The binder covers a surface of the Thermoanaerobaculum periplasmic heavy metal sensor made of a loop and several helices, where nonpolar side chains lie among arginines. Every structure here is modelled, and every effect on binding comes from calculation rather than experiment.

Target sequence: MRKKVFATLAFLVAGSLWAQGLGQGLGGPPFDVPAGRWWDRPAVAQELGLSPEQKAKLEQLTAERVKAMIDARAAVQKAEVELRLLAEKEPLDVRKVREAFAALQQARQKLELERFEMLLAVRQTLSAEQWNKLRTVVRQRAEERRERREGRRPEPGPRRPQDF

Starting minibinder, 92 residues: DYGDFDEYLDEFLDILVKLGYGSYDEFKDFADDMIDTFNDVVDKNDEDDDDFPDKLTDALFDPYEDFIEEKLDGYDFIVEFLFSKFLKAINS

Here is the predicted structure of the unmutated complex.
């Protein structure tokens, strides 16, 4: 009767489902690994004490995987288009639609695996000490961005620093 | 080369549009913020200083990270790689 479906709401926060490992097949890392090329930020690289050799290794490992990521993303996009075209046809061929969906799910799984392997390769390059420090730095920067973004929404233009 | 900043930025955005990440209209605020950030760094610093590339790169990450969170639903390694190429081009 009144069970208003609160699950959905509570979840607006779940904008951070990735951090909880509940991404909808998007597959946030189970290892709480920071995403992105944070090593390209000079201030972060300096805070972690990344050596030039570690930066070069991160660049090499990630560059080797980027083509596979591009190919995997393209495969998902092609499978999505194929499924959409089949689902719109008359008469509807249910068997082909089911096969196209299965192909789409396989393409999504491959893309997720490539994302995971890239994050794992990044994690393997860091010492335990650097890794622990990185997680703190990434959380702090994410929090600072959220505070800055919230301060800007009511006024689309930039705000004075003190009034953020 | 810093004289070509706008051209490199346009090239980066054009590739994102062609890859299906969005449209130029959706990217307008990001483009404006990047240009404003670039001009501010150039106005406040000497382009010939050894640390200028690092100062510029650190500053550009602020509008870039807002763009990633607001328009792209978080980090995407393809976009990150393309942004890395853009940074290399402007600092070369």
């Amino acid at each position: 009767m009144r069970k208003k479906v609160f699950a959905t709401l509570a979840f607006l926060v779940a904008g951070s489902l990735w951090a909880q490992g509940l991404g909808q097949g998007l597959g946030g890392p189970p290892f709480d690994v920071p995403a992105g090329r944070w090593w390209d930020r000079p201030a972060v690289a300096q805070e972690l004490g990344l050596s030039p050799e570690q930066k070069a290794k991160l660049e090499q490992l990630t560059a080797e995987r980027v083509k596979a990521m591009i190919d995997a993303r393209a495969a998902v996009q092609k499978a999505e288009v194929e499924l959409r075209l089949l689902a719109e046809k008359e008469p509807l061929d249910v068997r082909k639609v089911r096969e196209a969906f299965a192909a789409l799910q396989q393409a999504r799984q491959k893309l997720e695996l490539e994302r995971f392997e890239m994050l794992l390769a990044v994690r393997q390059t860091l010492s335990a000490e650097q890794w622990n420090k990185l997680r703190t730095v990434v959380r702090q920067r994410a929090e600072e961005r959220r505070e800055r973004r919230e301060g800007r929404r009511p006024e689309p233009g930039p705000r004075r620093p003190q009034d953020f | 080369d810093y004289g070509d900043f706008d051209e490199y930025l346009d090239e980066f955005l054009d590739i994102l549009v062609k890859l299906g990440y969005g449209s130029y209209d959706e990217f307008k605020d990001f483009a404006d913020d990047m240009i404003d950030t670039f001009n501010d760094v150039v106005d406040k610093n000497d382009e010939d200083d050894d640390d200028f590339p690092d100062k510029l790169t650190d500053a550009l990450f602020d509008p870039y990270e807002d763009f990633i969170e607001e328009k792209l639903d978080g980090y995407d390694f393809i976009v990150e790689f393309l942004f890395s190429k853009f940074l290399k081009a402007i600092n070369s």

Each trial makes substitutions in the reference, the best binder so far, beginning with this one.

Q: Binder L82, in helix 4, has no steady contact with the target. Would L82Y tighten or loosen the predicted grip?

A: Tighten it. Y82 packs against target I70, probably because the longer side chain reaches nonpolar surface that leucine misses. The reference takes on L82Y.

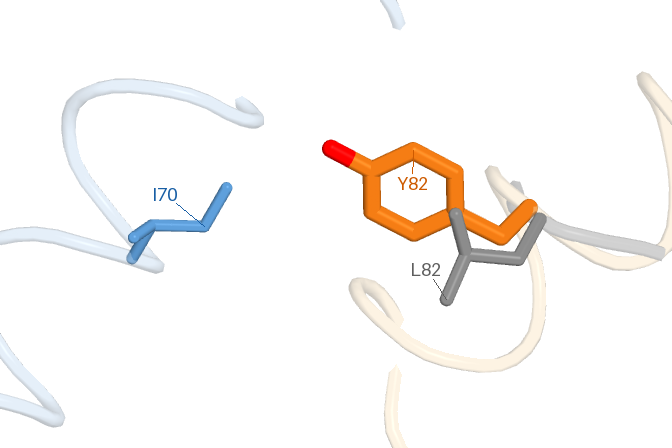
L82Y beside target I70, with the old side chain gray, the new one orange and target residues blue. Here and below, any dashes link polar atoms that lie close in one sampled model; the description keeps to bonds found in a majority of the models.

Q: Binder E80, in helix 4, lies against target G36 and R37 and hydrogen-bonds to the R37 backbone. Which way does computed affinity move with E80S?

A: Upward. Serine touches both residues, without that bond in this model, and binder helix 3 gains polar contacts with target R41 and R141. A small side chain may sit more easily against the loop. E80S is carried forward.

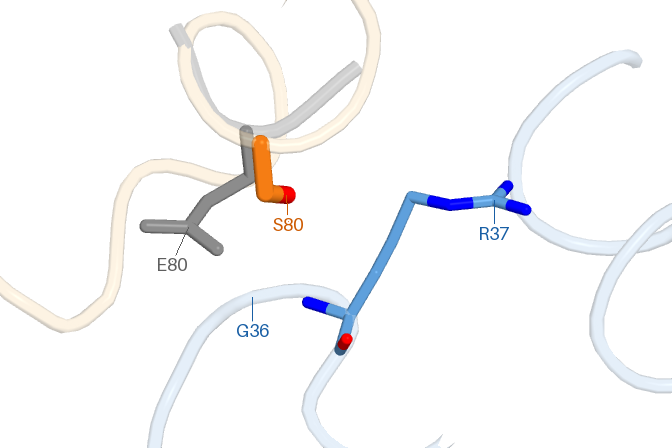
E80S with target G36 and R37.

Q: In binder helix 3, D58 contacts target R41, P42 and A43, and F61 meets D40 and R41. In helix 4, F77 touches target G36, M69, M118 and L119, and S80 meets G36 and R37. Comment on whether combining D58E, F61E, F77W and S80E favours or disfavours predicted binding.

A: It disfavours binding. The binder shifts and E58 loses contact, although E61 forms salt bridges and W77 packs widely. Undoing E80S probably contributes, but the four effects cannot be separated.

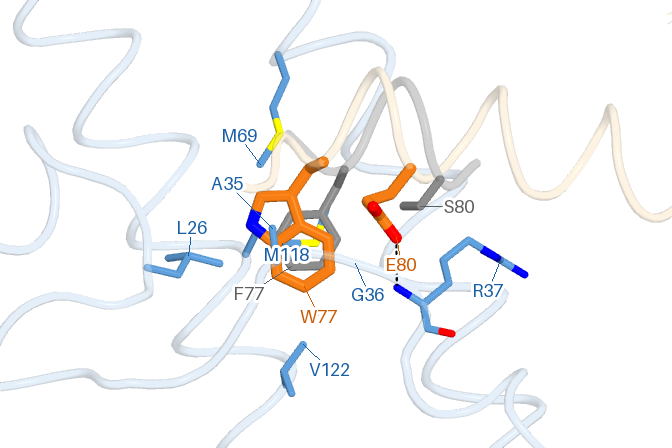
F77W and S80E near target G36, R37, M69 and M118.

Q: Binder D58 and E69 (helix 3) pair with target R41 and R145 respectively, loop G74 bonds to the target's A35 backbone, and I78 (helix 4) touches target M69, I70 and R73. With D58E, E69F, G74Y and I78P, is modelled binding tightened or loosened?

A: Loosened, by the look of it. The binder moves; all four positions still touch the target, but position 69's salt bridge and position 74's hydrogen bond vanish. Proline may also strain helix 4.

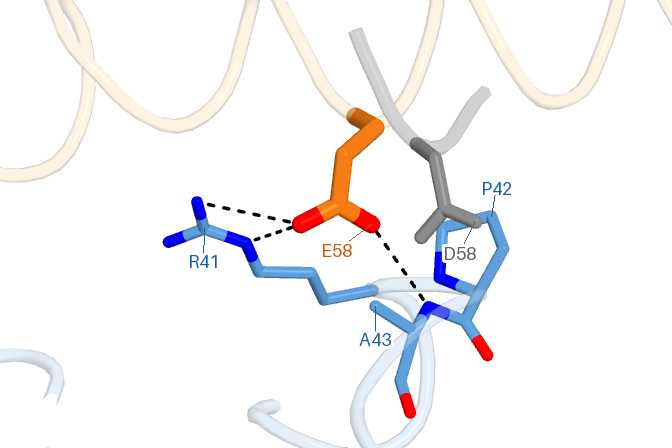
D58E with target R41, P42 and A43.

Q: Binder loop residue D73 only grazes target G27. Would D73A be expected to tighten or loosen the grip?

A: Loosen it. Alanine makes no lasting contact, and the binder repositions with scattered gains and losses. The contacts do not explain this result.

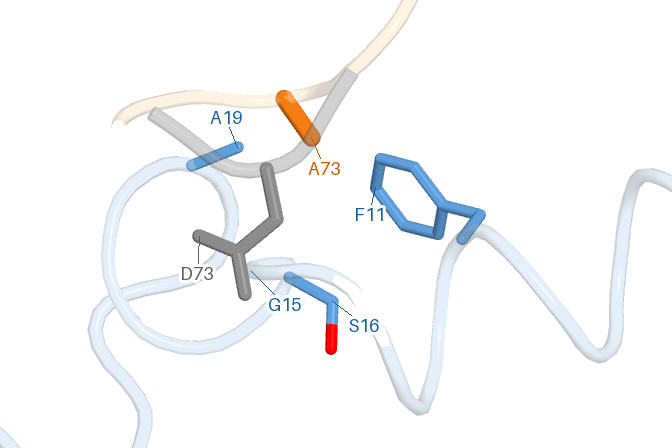
D73A, with the old binder laid onto the new pose, and target F11, G15, S16 and A19.

Q: Binder loop residue Y21 rests on target R73, while D1, D43 (helix 2) and I90 (helix 4) have no steady partners on the target. Where does predicted affinity go with D1G, Y21F, D43K and I90V?

A: Upward. F21 still rests on R73, and binder Y75 and D76 gain contacts along target P34 to G36. The hydroxyl seems dispensable, though no single substitution can be credited. All four enter the reference.

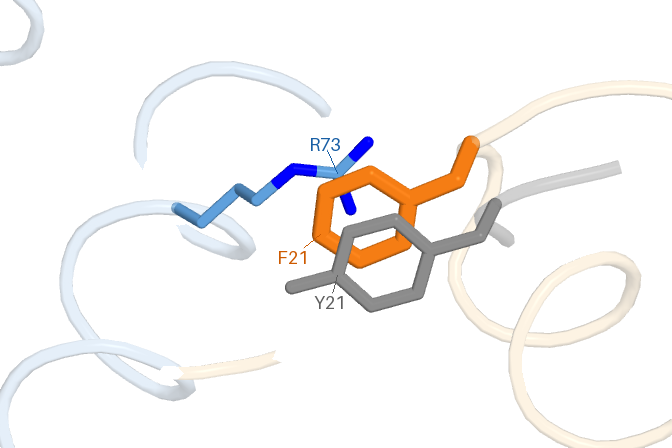
Y21F beside target R73.

Q: Binder L19 (helix 1) bonds through its backbone to target R73 and Q77, D54 (helix 3) touches target P42, F77 nestles among target M69, M118 and L119, and S84 (helix 4) bonds to target R37. Comment on whether L19E, D54I, F77G and S84Q together favour computed binding.

A: They strongly disfavour it, and no reliable bound arrangement emerges. Removing the extensively packed F77 ring is a plausible cause, though not isolated here.

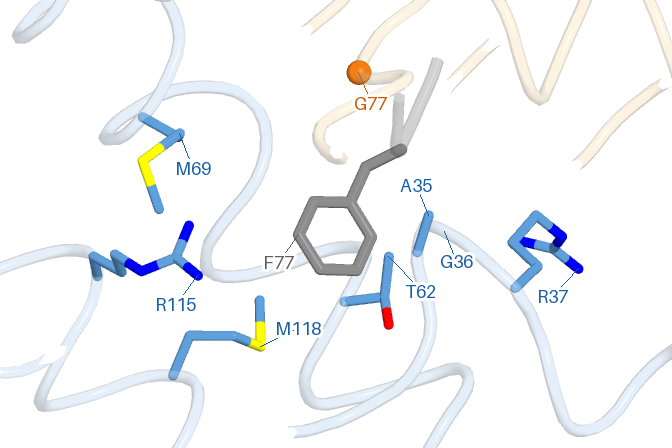
F77G with target G36, T62, M69 and M118.

Q: Binder K18 (helix 1) has no steady contact; F61, I78 and S80 lean on target R41, I70 and R37 respectively, among others. With K18D, F61E, I78P and S80E, is predicted binding tightened or loosened?

A: Greatly loosened, it appears. The binder cannot be placed with confidence, so new contacts are unknown. Lost nonpolar packing and a proline within a helix could both contribute.

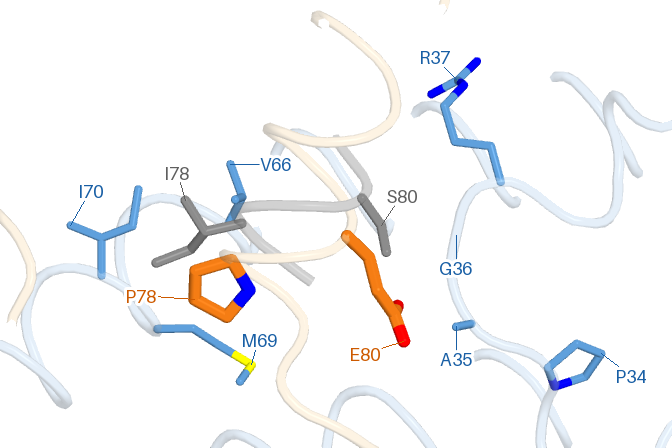
S80E and I78P near target G36, R37, M69 and I70.

Q: Binder D58 forms a salt bridge with target R41, touches P42 and hydrogen-bonds to the A43 backbone. Would D58W tighten or loosen the modelled grip?

A: Loosen it, by a lot. Tryptophan touches target A43 and P161 but makes none of those polar bonds. A short carboxylate likely suits this spot by engaging arginine and backbone at once.

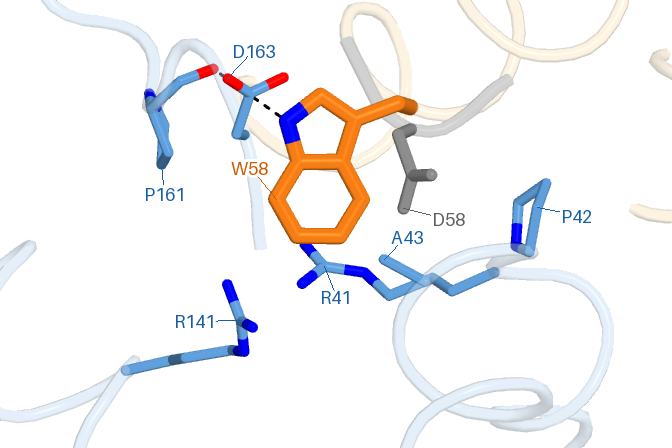
D58W with target R41, P42, A43 and P161.

Q: Binder S80 sits against target G36 and R37, bonding to the R37 backbone in the current reference. In which direction does expected affinity move with S80R?

A: Sharply downward. Arginine keeps the packing but loses the bond, the binder shifts, and its Y75 leaves the target loop. Since glutamate also trails serine, size probably matters, with repulsion from R37 a possible extra cost.

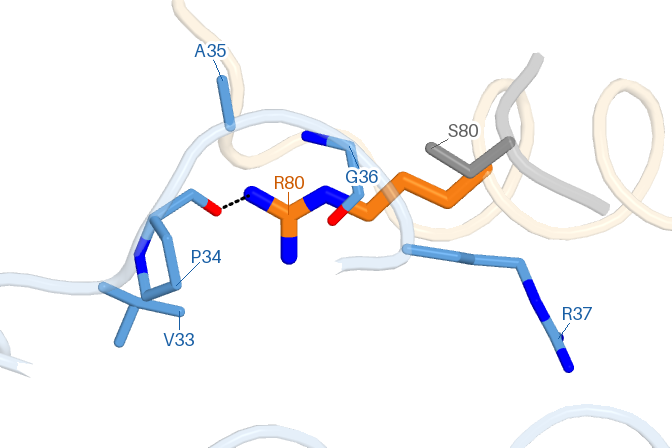
S80R along target V33 to R37.

Q: Binder F61 lies against target D40 and R41. Comment on whether F61W favours or disfavours predicted binding.

A: It disfavours binding. Tryptophan adds target R37 and W38 to its neighbours, but binder Y75 swaps the target loop for R73 and L111. The larger ring may disturb the fit elsewhere.

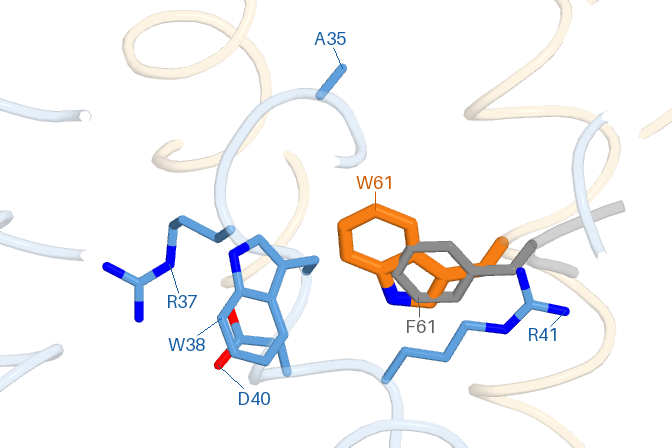
F61W with target R37, W38, D40 and R41.

Q: Binder E65 (helix 3) pairs with target R41 and R145, loop D76 bonds to target A35, F77 sits by target M69 and M118, and F81 (helix 4) covers target A63 and V66. With E65D, D76A, F77S and F81Y, is computed binding tightened or loosened?

A: Much loosened, seemingly, with no trustworthy complex to inspect. Making two nonpolar contact residues more polar may be responsible, but this trial cannot apportion the loss.

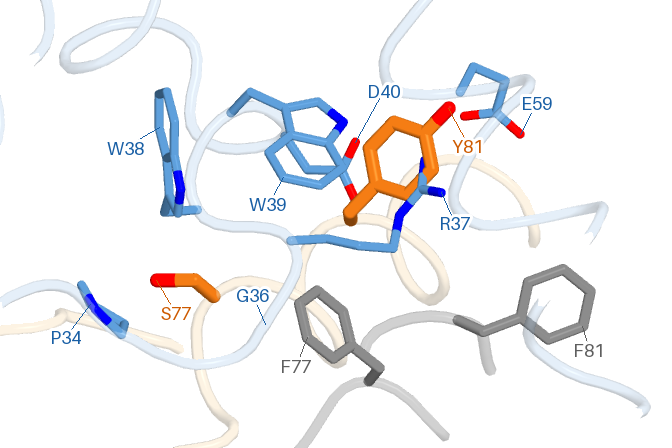
F77S and F81Y, laid onto the earlier design's pose, near target G36, R37, W39 and E59.

Q: Binder loop residue G20 hydrogen-bonds through its backbone to target R73. Would G20S tighten or loosen the predicted grip?

A: Neither, likely. The bond persists, presumably because it needs no side chain, while a few contacts elsewhere come and go. The reference keeps glycine.

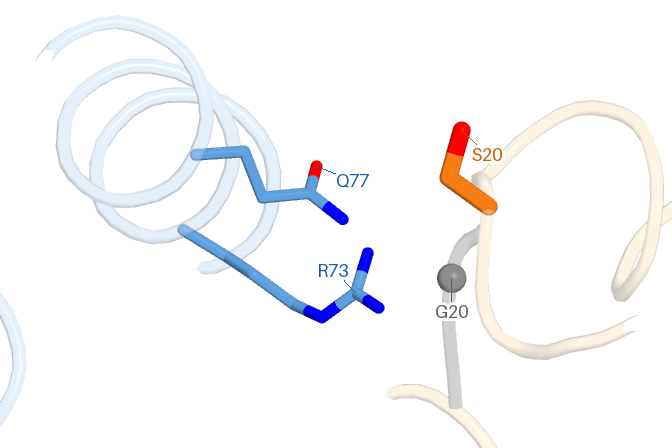
G20S with target R73 and Q77.

Q: Binder D58 and F61 both contact target R41, loop Y75 lines target P34 to G36, and F77 reaches target M69 and M118. Which way does modelled affinity move with D58P, F61I, Y75L and F77L?

A: Far downward, and the binder's placement becomes uncertain. Three aromatic rings and a salt-bridging acid go at once, so the cost may well be shared.

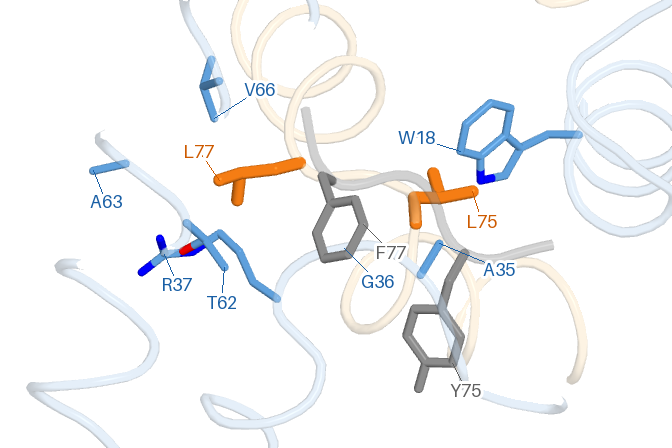
F77L and Y75L near target A35, G36, T62 and V66.

Q: Binder F81 covers target A63 and V66. Comment on whether F81Y alone favours or disfavours expected binding.

A: It heavily disfavours binding. Tyrosine keeps both neighbours, but the binder shifts and its Y75 loses the target loop. The added hydroxyl is probably hard to accommodate on this nonpolar patch.

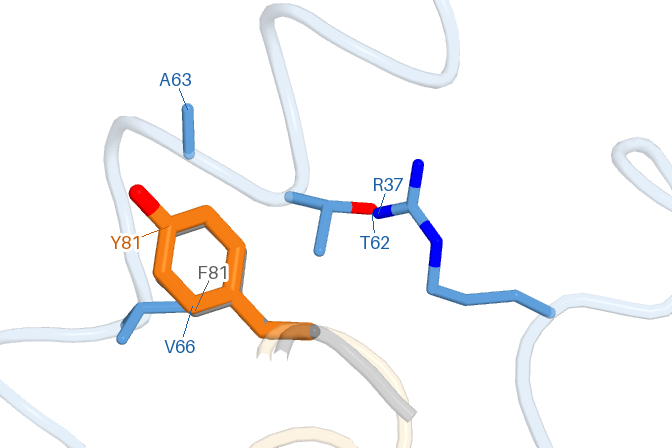
F81Y with target R37, T62, A63 and V66.

Q: Binder F77 touches target A35, G36, T62, M69, M118, L119 and V122. With F77S alone, is predicted binding tightened or loosened?

A: Severely loosened, by the look of it. Serine merely brushes target M69 and M118, the binder moves, and its backbone bonds to target A35 disappear. The ring apparently anchors helix 4 in a hydrophobic pocket that serine cannot fill.

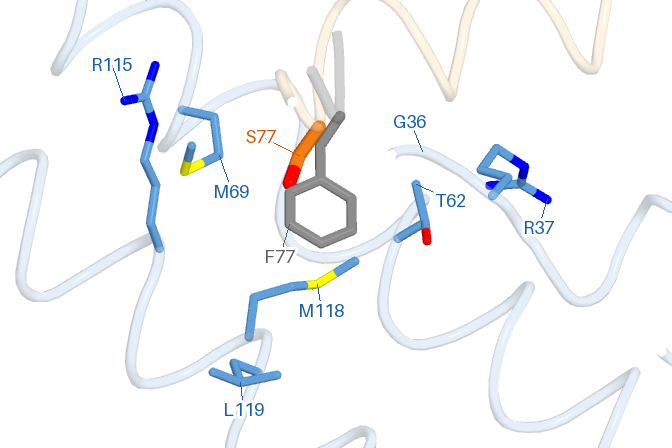
F77S with target T62, M69, M118 and L119.

Q: Binder F21 rests on target R73. Would F21N tighten or loosen the computed grip?

A: Loosen it drastically, leaving no dependable model of the complex. Both tyrosine and phenylalanine offer the arginine a broad ring, which asparagine probably cannot replace.

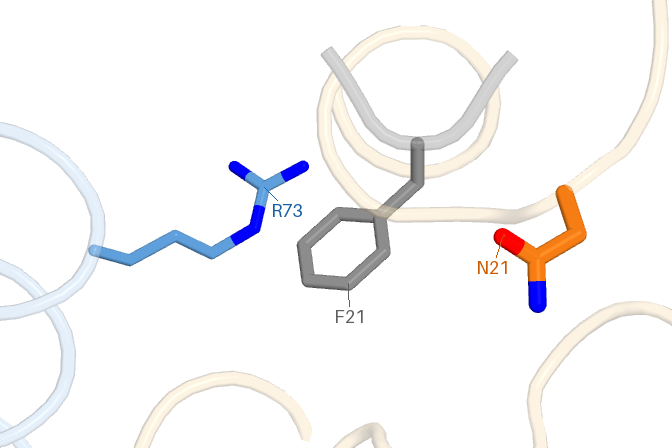
F21N, laid onto the earlier design's pose, beside target R73.

The best design overall is the reference from trial 6, carrying D1G, Y21F, D43K, E80S, L82Y and I90V. It is predicted to bind far better than the start, with a confidently modelled interface.

Its sequence: GYGDFDEYLDEFLDILVKLGFGSYDEFKDFADDMIDTFNDVVKKNDEDDDDFPDKLTDALFDPYEDFIEEKLDGYDFIVSFYFSKFLKAVNS

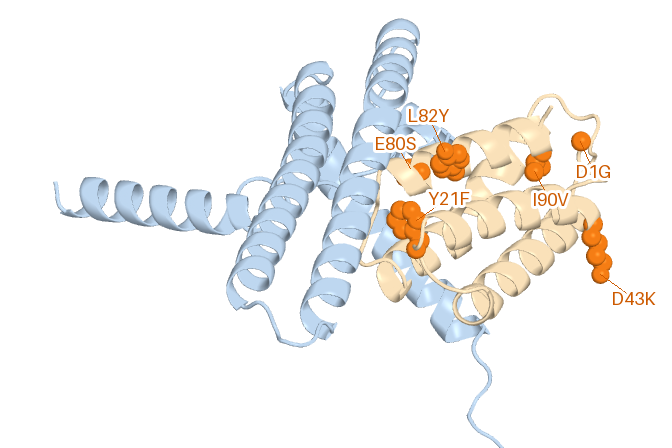
The final complex, with the target pale blue, the binder pale orange and side chains that differ from the start as orange spheres.

Against this target, the predictions favour a largely nonpolar face on binder helix 4: F77 among target M69, M118 and L119, F81 on target A63 and V66, and Y82 reaching target I70. Binder I78 packs alongside, though it is never varied alone. They also favour a small serine at binder position 80 and an aromatic ring at 21, against target R73.

On binder helix 3, they favour aspartate at 58 and phenylalanine at 61, while the acids D62, E65, D66, E69 and E70 form modelled salt bridges with target arginines. The substitutions to avoid are tryptophan at 58 or 61, long charged residues at 80, small polar residues at 21 or 77, a hydroxyl on the ring at 81 and, for unclear reasons, alanine at 73.